The target is Veg protein from the Terrabacteria group.

Target sequence: MMKQMDVNKVRNAVKSHTGKKVKVRINRGRHRIDETIGVISETYPSIFLVKTQGNSDMPVRTMSYSYTDVLTKDVQLILCR

Starting nanobody, numbered sequentially along the chain: QVQLQQSGGGLVQAGGSLRLSCAASGRSFSDYGVGWFRQAPGKEREFVGGITRREDLTTYADSVRGRFTISRDDAKATVYLQMNSLKPEDTAVYYCATNRFVFLQPPEEDYDIWGQGTQVTVSS

Predicted starting complex, target first:
């Protein structure tokens, strides 16, 4: 069971990176790793939003992720340069 | 890009203390998490502990918890490893390394930039 203090620390770290471009690495288990690049756009109490890096032919998508999944390493955030 | 320069190693008697330094050059030092690793002769390199970016959350291997303390001074672009109550089994080459993870310390293979290493020898 996760402690509320640890979730608060993840939330603060994500909030402090609002507007930053990140690679979101998702471990789906069974050797499946997905990566998406986007900008942290908004933070809410239990989730945060990442807008994908779109181009002229692909729409920008908004994805949501939970802080709990960051804490358990199911979702990893890596700063892009 | 960041570059790391280590200092502070040496020979110390058991029970003694040493402070290792890992100084960064380049912009955006505060954007990096830092981990410390060590490798004793004939053994695989192992994680010692680390400190996250911005939140100063520290993590330690069980073998050093309570004896080692990691801190960072962003004004000096330096991370320190304070080693107290040293034991002969702490003898190793110590490395600092950076990562770009927003939270938590990643596995060793996800560390990007490594310092050159510094020898710590603890005599009995």

Every structure here, and every gain, loss or tie in binding, is a computational estimate rather than a measurement.

For the P106T variant, predicted affinity falls relative to the starting design. P106, in the binder's CDR3, has no lasting contact with the target, yet with threonine the complex cannot be modelled reliably. Contacts do not explain this, though proline's rigid ring may help shape the loop.

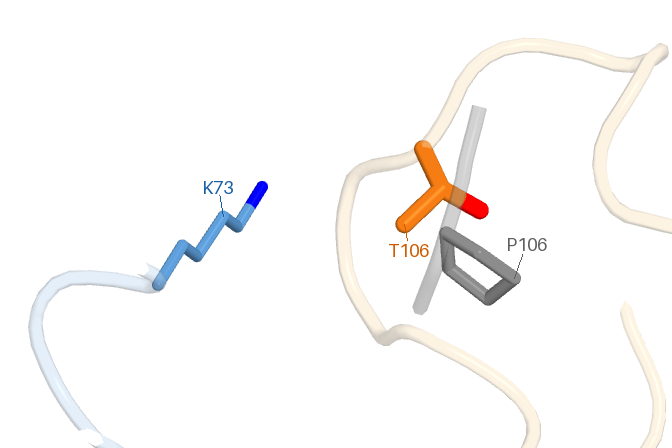
P106T laid onto the earlier pose near target K73, with the old side chain gray, the new one orange and the target blue. Here and below, any dashes link polar atoms that lie close in one sampled model; the discussion ignores those that don't recur across predictions.

Per the model, Q105W probably leaves recognition of the target intact. Glutamine and tryptophan at this CDR3 position both just graze the target's loop residue K73, so the large ring finds little to grip. Elsewhere, binder R53 loses contact with target L79, and binder R54 loses its hydrogen bond to the backbone of target S16. The starting design remains the current lead.

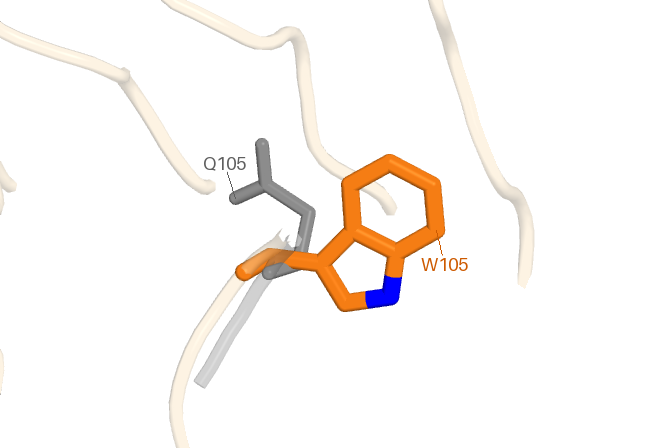
Q105W, with no target residue close enough to be drawn.

As for V102W, the binder is expected to end up binding worse. V102 in CDR3 nestles against the target's helical A13 and H17 and strand residue L77, with which it also shares a backbone hydrogen bond. Tryptophan yields no dependable placement, probably because it is too bulky for the space between helix and strand.

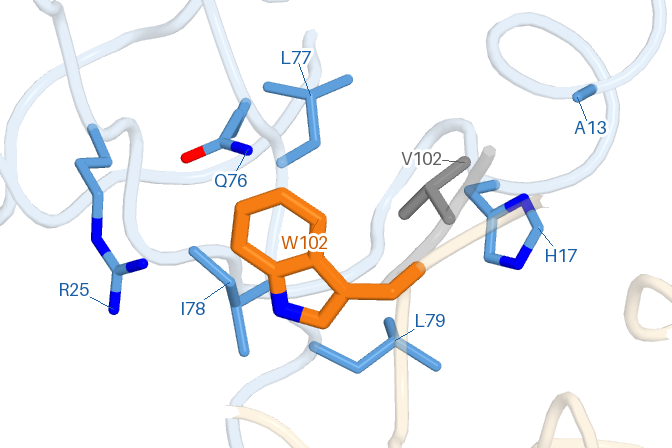
V102W laid onto the earlier pose, among target A13, H17, L77 and L79.

Swapped into the current lead, F101V impairs predicted binding. The CDR3 phenylalanine lies against Q76 and I78 on the target strand, whereas the valine variant has no reliable bound arrangement. A short branched side chain presumably cannot cover the same surface.

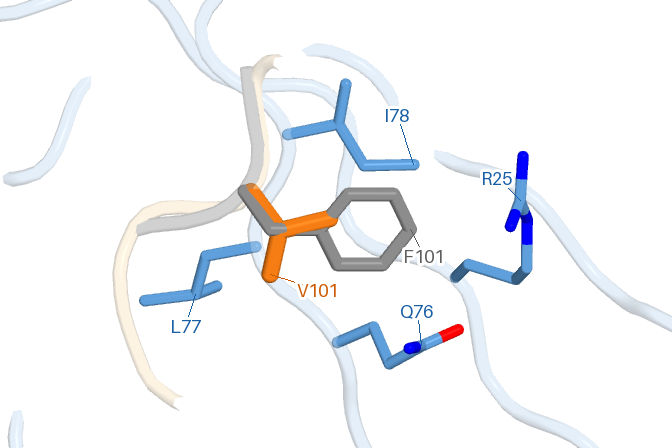
F101V beside target R25, Q76 and I78.

With R54F, computed affinity stays level. In CDR2, R54 hydrogen-bonds to the backbone of target S16 but also brings its positive charge near target K20. Phenylalanine gives up both and rests against S16, while binder R100 now sits near the like-charged target R81. Gains and losses may cancel, and the mutation is not kept.

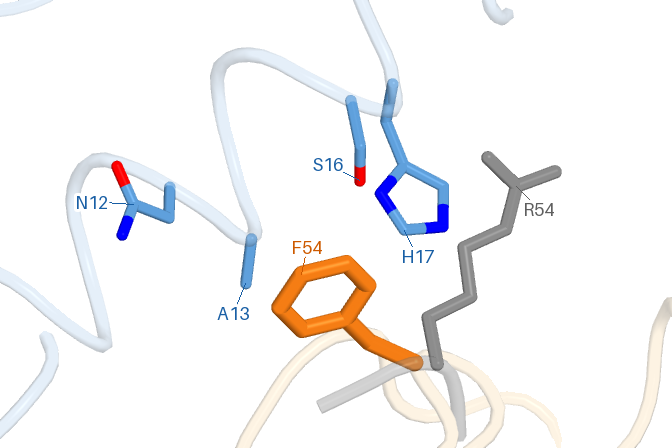
R54F near target A13, S16 and H17.

The model suggests that F101I weakens recognition of the target. Isoleucine is larger than valine, but again the contacts with target Q76 and I78 give way to an uncertain placement. Being hydrophobic seems insufficient here without the reach and flat face of phenylalanine.

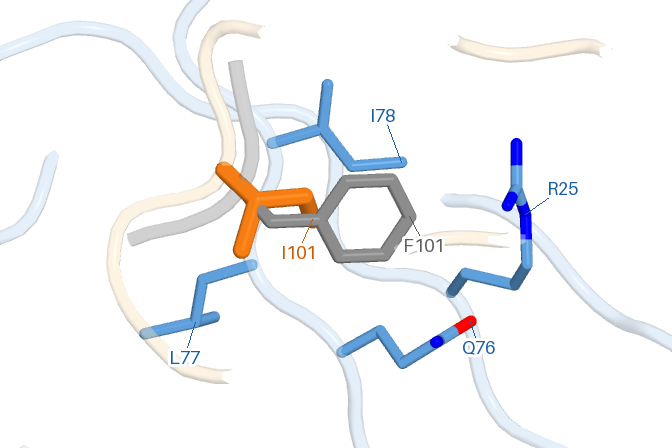
F101I beside target R25, Q76 and I78.

With R54M, the binder is predicted to bind about as well as before. Methionine only brushes target A13 and S16, dropping both the arginine's hydrogen bond and its charge near K20. Since arginine, phenylalanine and methionine fare alike, this position probably contributes little on balance. R54 stays.

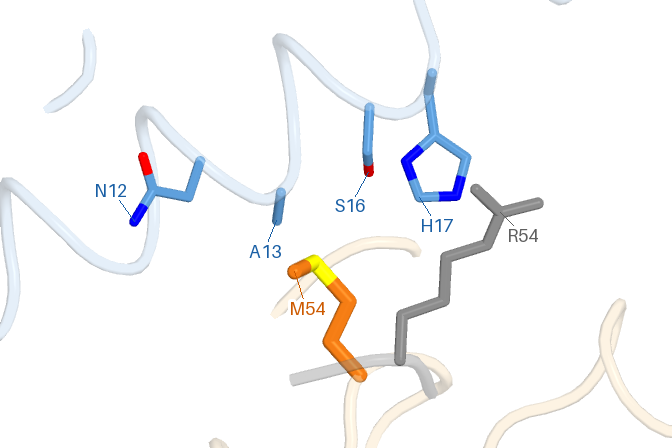
R54M near target A13, S16 and H17.

Introducing R53I boosts modelled binding. R53 in CDR2 hydrogen-bonds to target H17 and leans on both H17 and L79. Isoleucine keeps only the L79 contact, and binder R100 gains a hydrogen bond to the backbone of target C80. A compact hydrocarbon plausibly suits the leucine better than a long charged chain does, even at the cost of a hydrogen bond. This variant becomes the current lead.

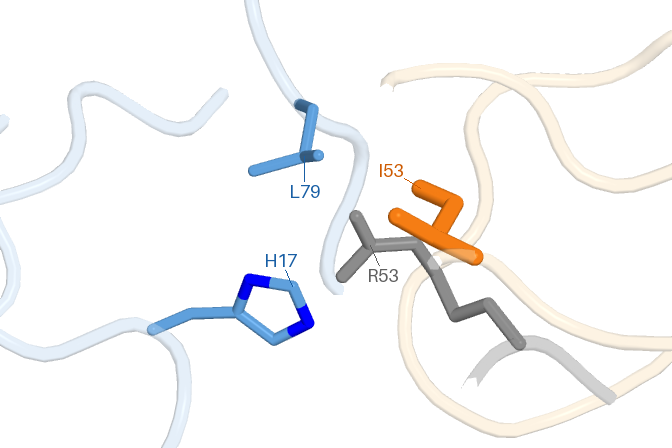
R53I beside target H17 and L79.

For the V102I variant, predicted affinity rises over the current lead. Isoleucine retains the contacts with target A13, H17 and L77 and the backbone bond to L77, though not the L79 contact that valine makes in this background. No new partner accounts for the gain. One extra carbon may simply fill the space more snugly, where tryptophan would overfill it. V102I is carried forward with R53I.

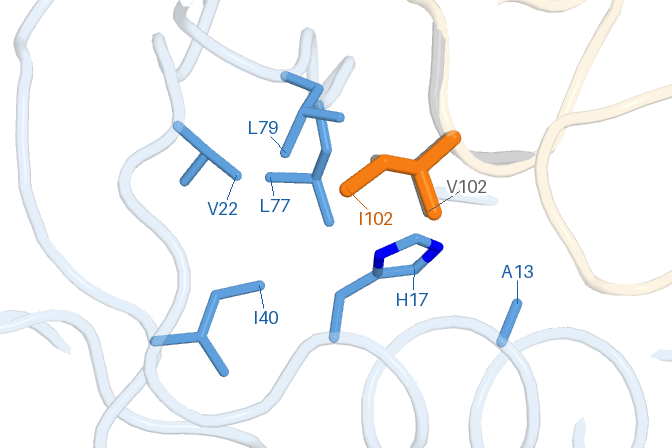
V102I among target A13, H17, V22, L77 and L79.

According to the model, R100Y severely impairs recognition. R100 in CDR3 pairs its backbone with that of target L79, makes a further hydrogen bond to the L79 backbone, and touches L79 and R81. Tyrosine would remove the like charge beside R81, yet the variant has no trustworthy bound position. The flexible arginine's hydrogen bonding may be worth more than the repulsion costs.

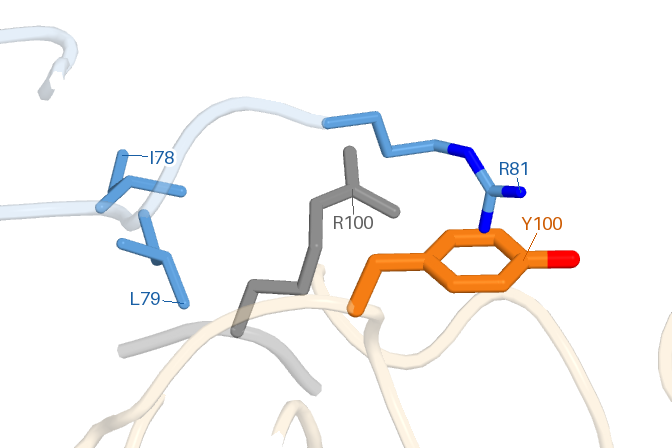
R100Y laid onto the earlier pose, beside target I78, L79 and R81.

As for F101Q, the expected result is much weaker binding. Glutamine still touches target Q76 and I78, just as phenylalanine does. Having the same neighbours is no guarantee of an equally good interaction: a polar amide is probably a poor cover for the hydrophobic I78.

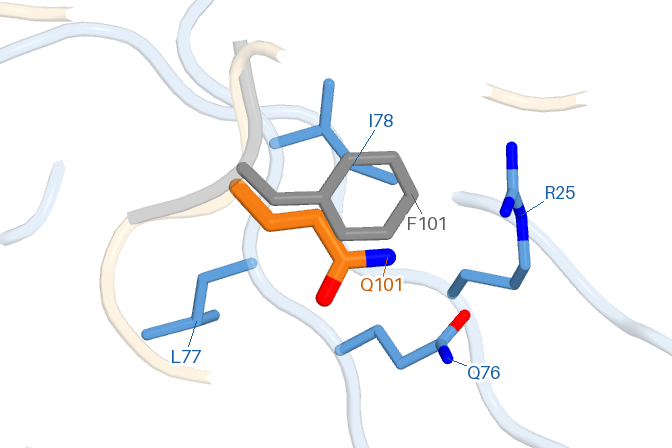
F101Q beside target R25, Q76 and I78.

Placed in the current lead, F103V makes little difference to computed binding. F103 in CDR3 reaches target K9, V10, V70 and L71, while valine reaches only V10 and V70. Binder L104 picks up L71, perhaps compensating, and binder I102 loses target A13. The ring appears dispensable here, but the mutation is not adopted.

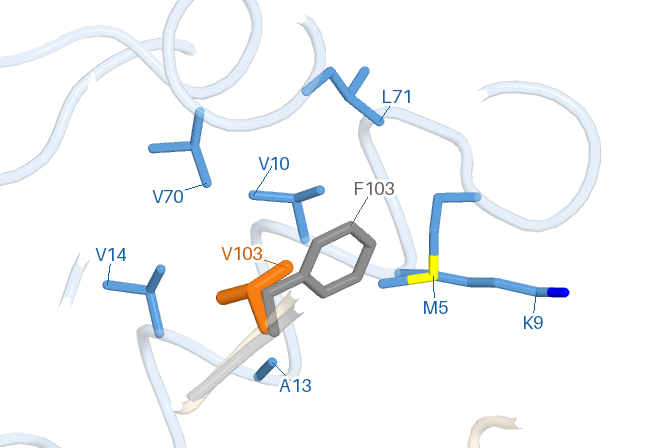
F103V among target K9, V10, A13, V70 and L71.

With F103L, modelled affinity goes up. Leucine gives up target K9, V70 and L71 and settles against V10 and A13 on the helix. Binder I102 again loses A13, but F101 gains target R25 and L104 gains target Q76. A medium-sized aliphatic side chain may fit the helix while letting its neighbours sit closer to the strands. F103L joins the current lead.

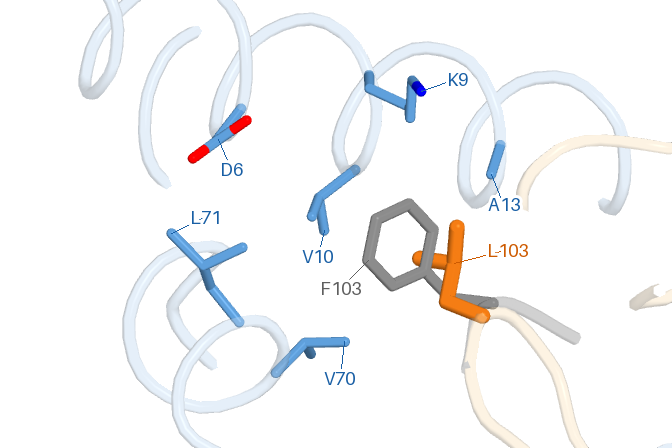
F103L among target K9, V10, A13, V70 and L71.

Tried on this updated lead, R100Y is again predicted to damage recognition badly. Here R100 lies against target L79 and hydrogen-bonds to the backbones of L79 and C80, while tyrosine once more leaves the placement unresolved. The repeat strengthens the inference that a rigid ring cannot replace arginine at the end of this strand.

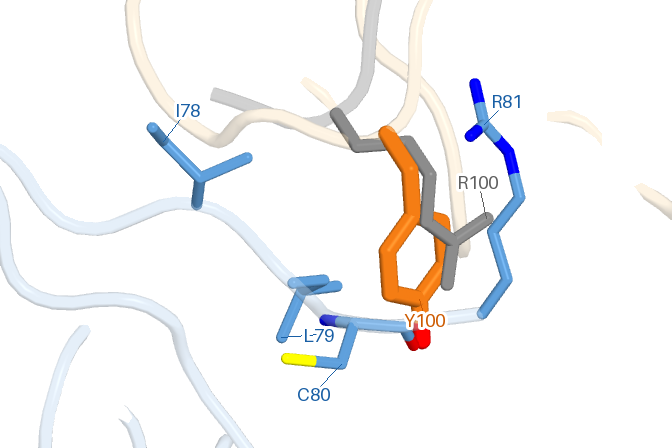
R100Y laid onto the earlier pose, beside target L79, C80 and R81.

With F101H, the binder is expected to bind far worse. Histidine keeps target Q76 and I78 but loses R25, the binder shifts on the target, and its L104 parts from Q76. A smaller, polar ring thus fares poorly too. All the replacements at 101 point toward a need for a side chain that is both broad and nonpolar.

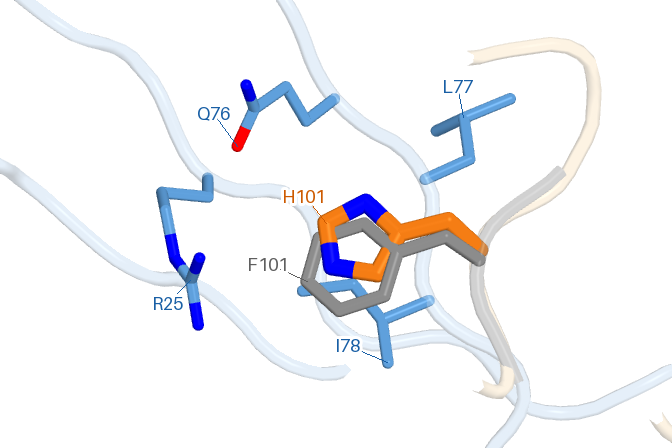
F101H beside target R25, Q76 and I78.

Swapped into the current lead, L57D sharply reduces predicted binding. L57 in CDR2 only skims target K9, and aspartate forms no persistent contact, despite the lysine's opposite charge. So slight a lost contact does not explain so large a drop, although the leucine might support the binder's own loop structure.

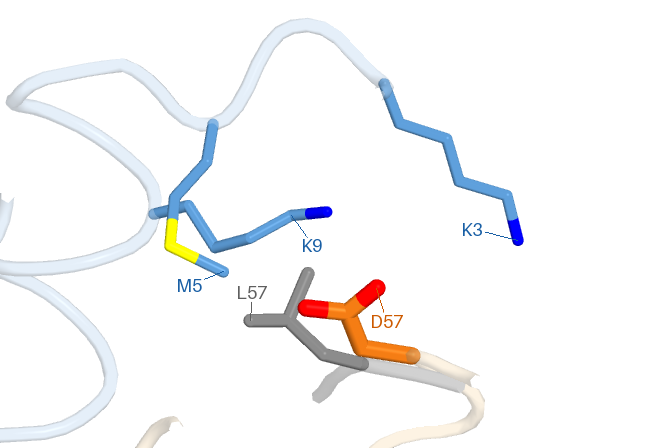
L57D near target K3, M5 and K9.

The best design overall is R53I+V102I+F103L, predicted to bind far better than the start, with moderate confidence in its modelled interface.

Final sequence: QVQLQQSGGGLVQAGGSLRLSCAASGRSFSDYGVGWFRQAPGKEREFVGGITIREDLTTYADSVRGRFTISRDDAKATVYLQMNSLKPEDTAVYYCATNRFILLQPPEEDYDIWGQGTQVTVSS

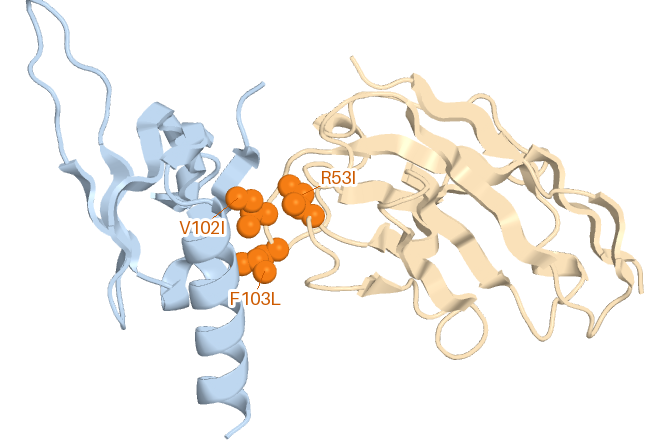
The whole final complex, with the target pale blue, the binder pale orange and the side chains that differ from the start as orange spheres.

The predictions favor a binder whose CDR3 runs along the target's Q76 to L79 strand, held by backbone hydrogen bonds from binder 100 to L79 and from binder 102 to L77. They favor arginine at 100, which also bonds to the backbone of target C80, and phenylalanine at 101, spread over target R25, Q76 and I78. Moderately sized aliphatic side chains do best nearby: isoleucine at 102 against target H17, L77 and L79, leucine at 103 against target V10 and A13, and isoleucine at 53 against target L79.

Around this core, binder D31, D110 and D112 form modelled salt bridges with target K20, R25 and R81 respectively, though no step tests their value. Binder positions 54 and 105 tolerate the replacements tried without benefiting. The predictions argue against tyrosine at 100, smaller or polar residues at 101 and tryptophan at 102. They also disfavor threonine for P106 and aspartate for L57, even though those binder positions have little or no contact with the target.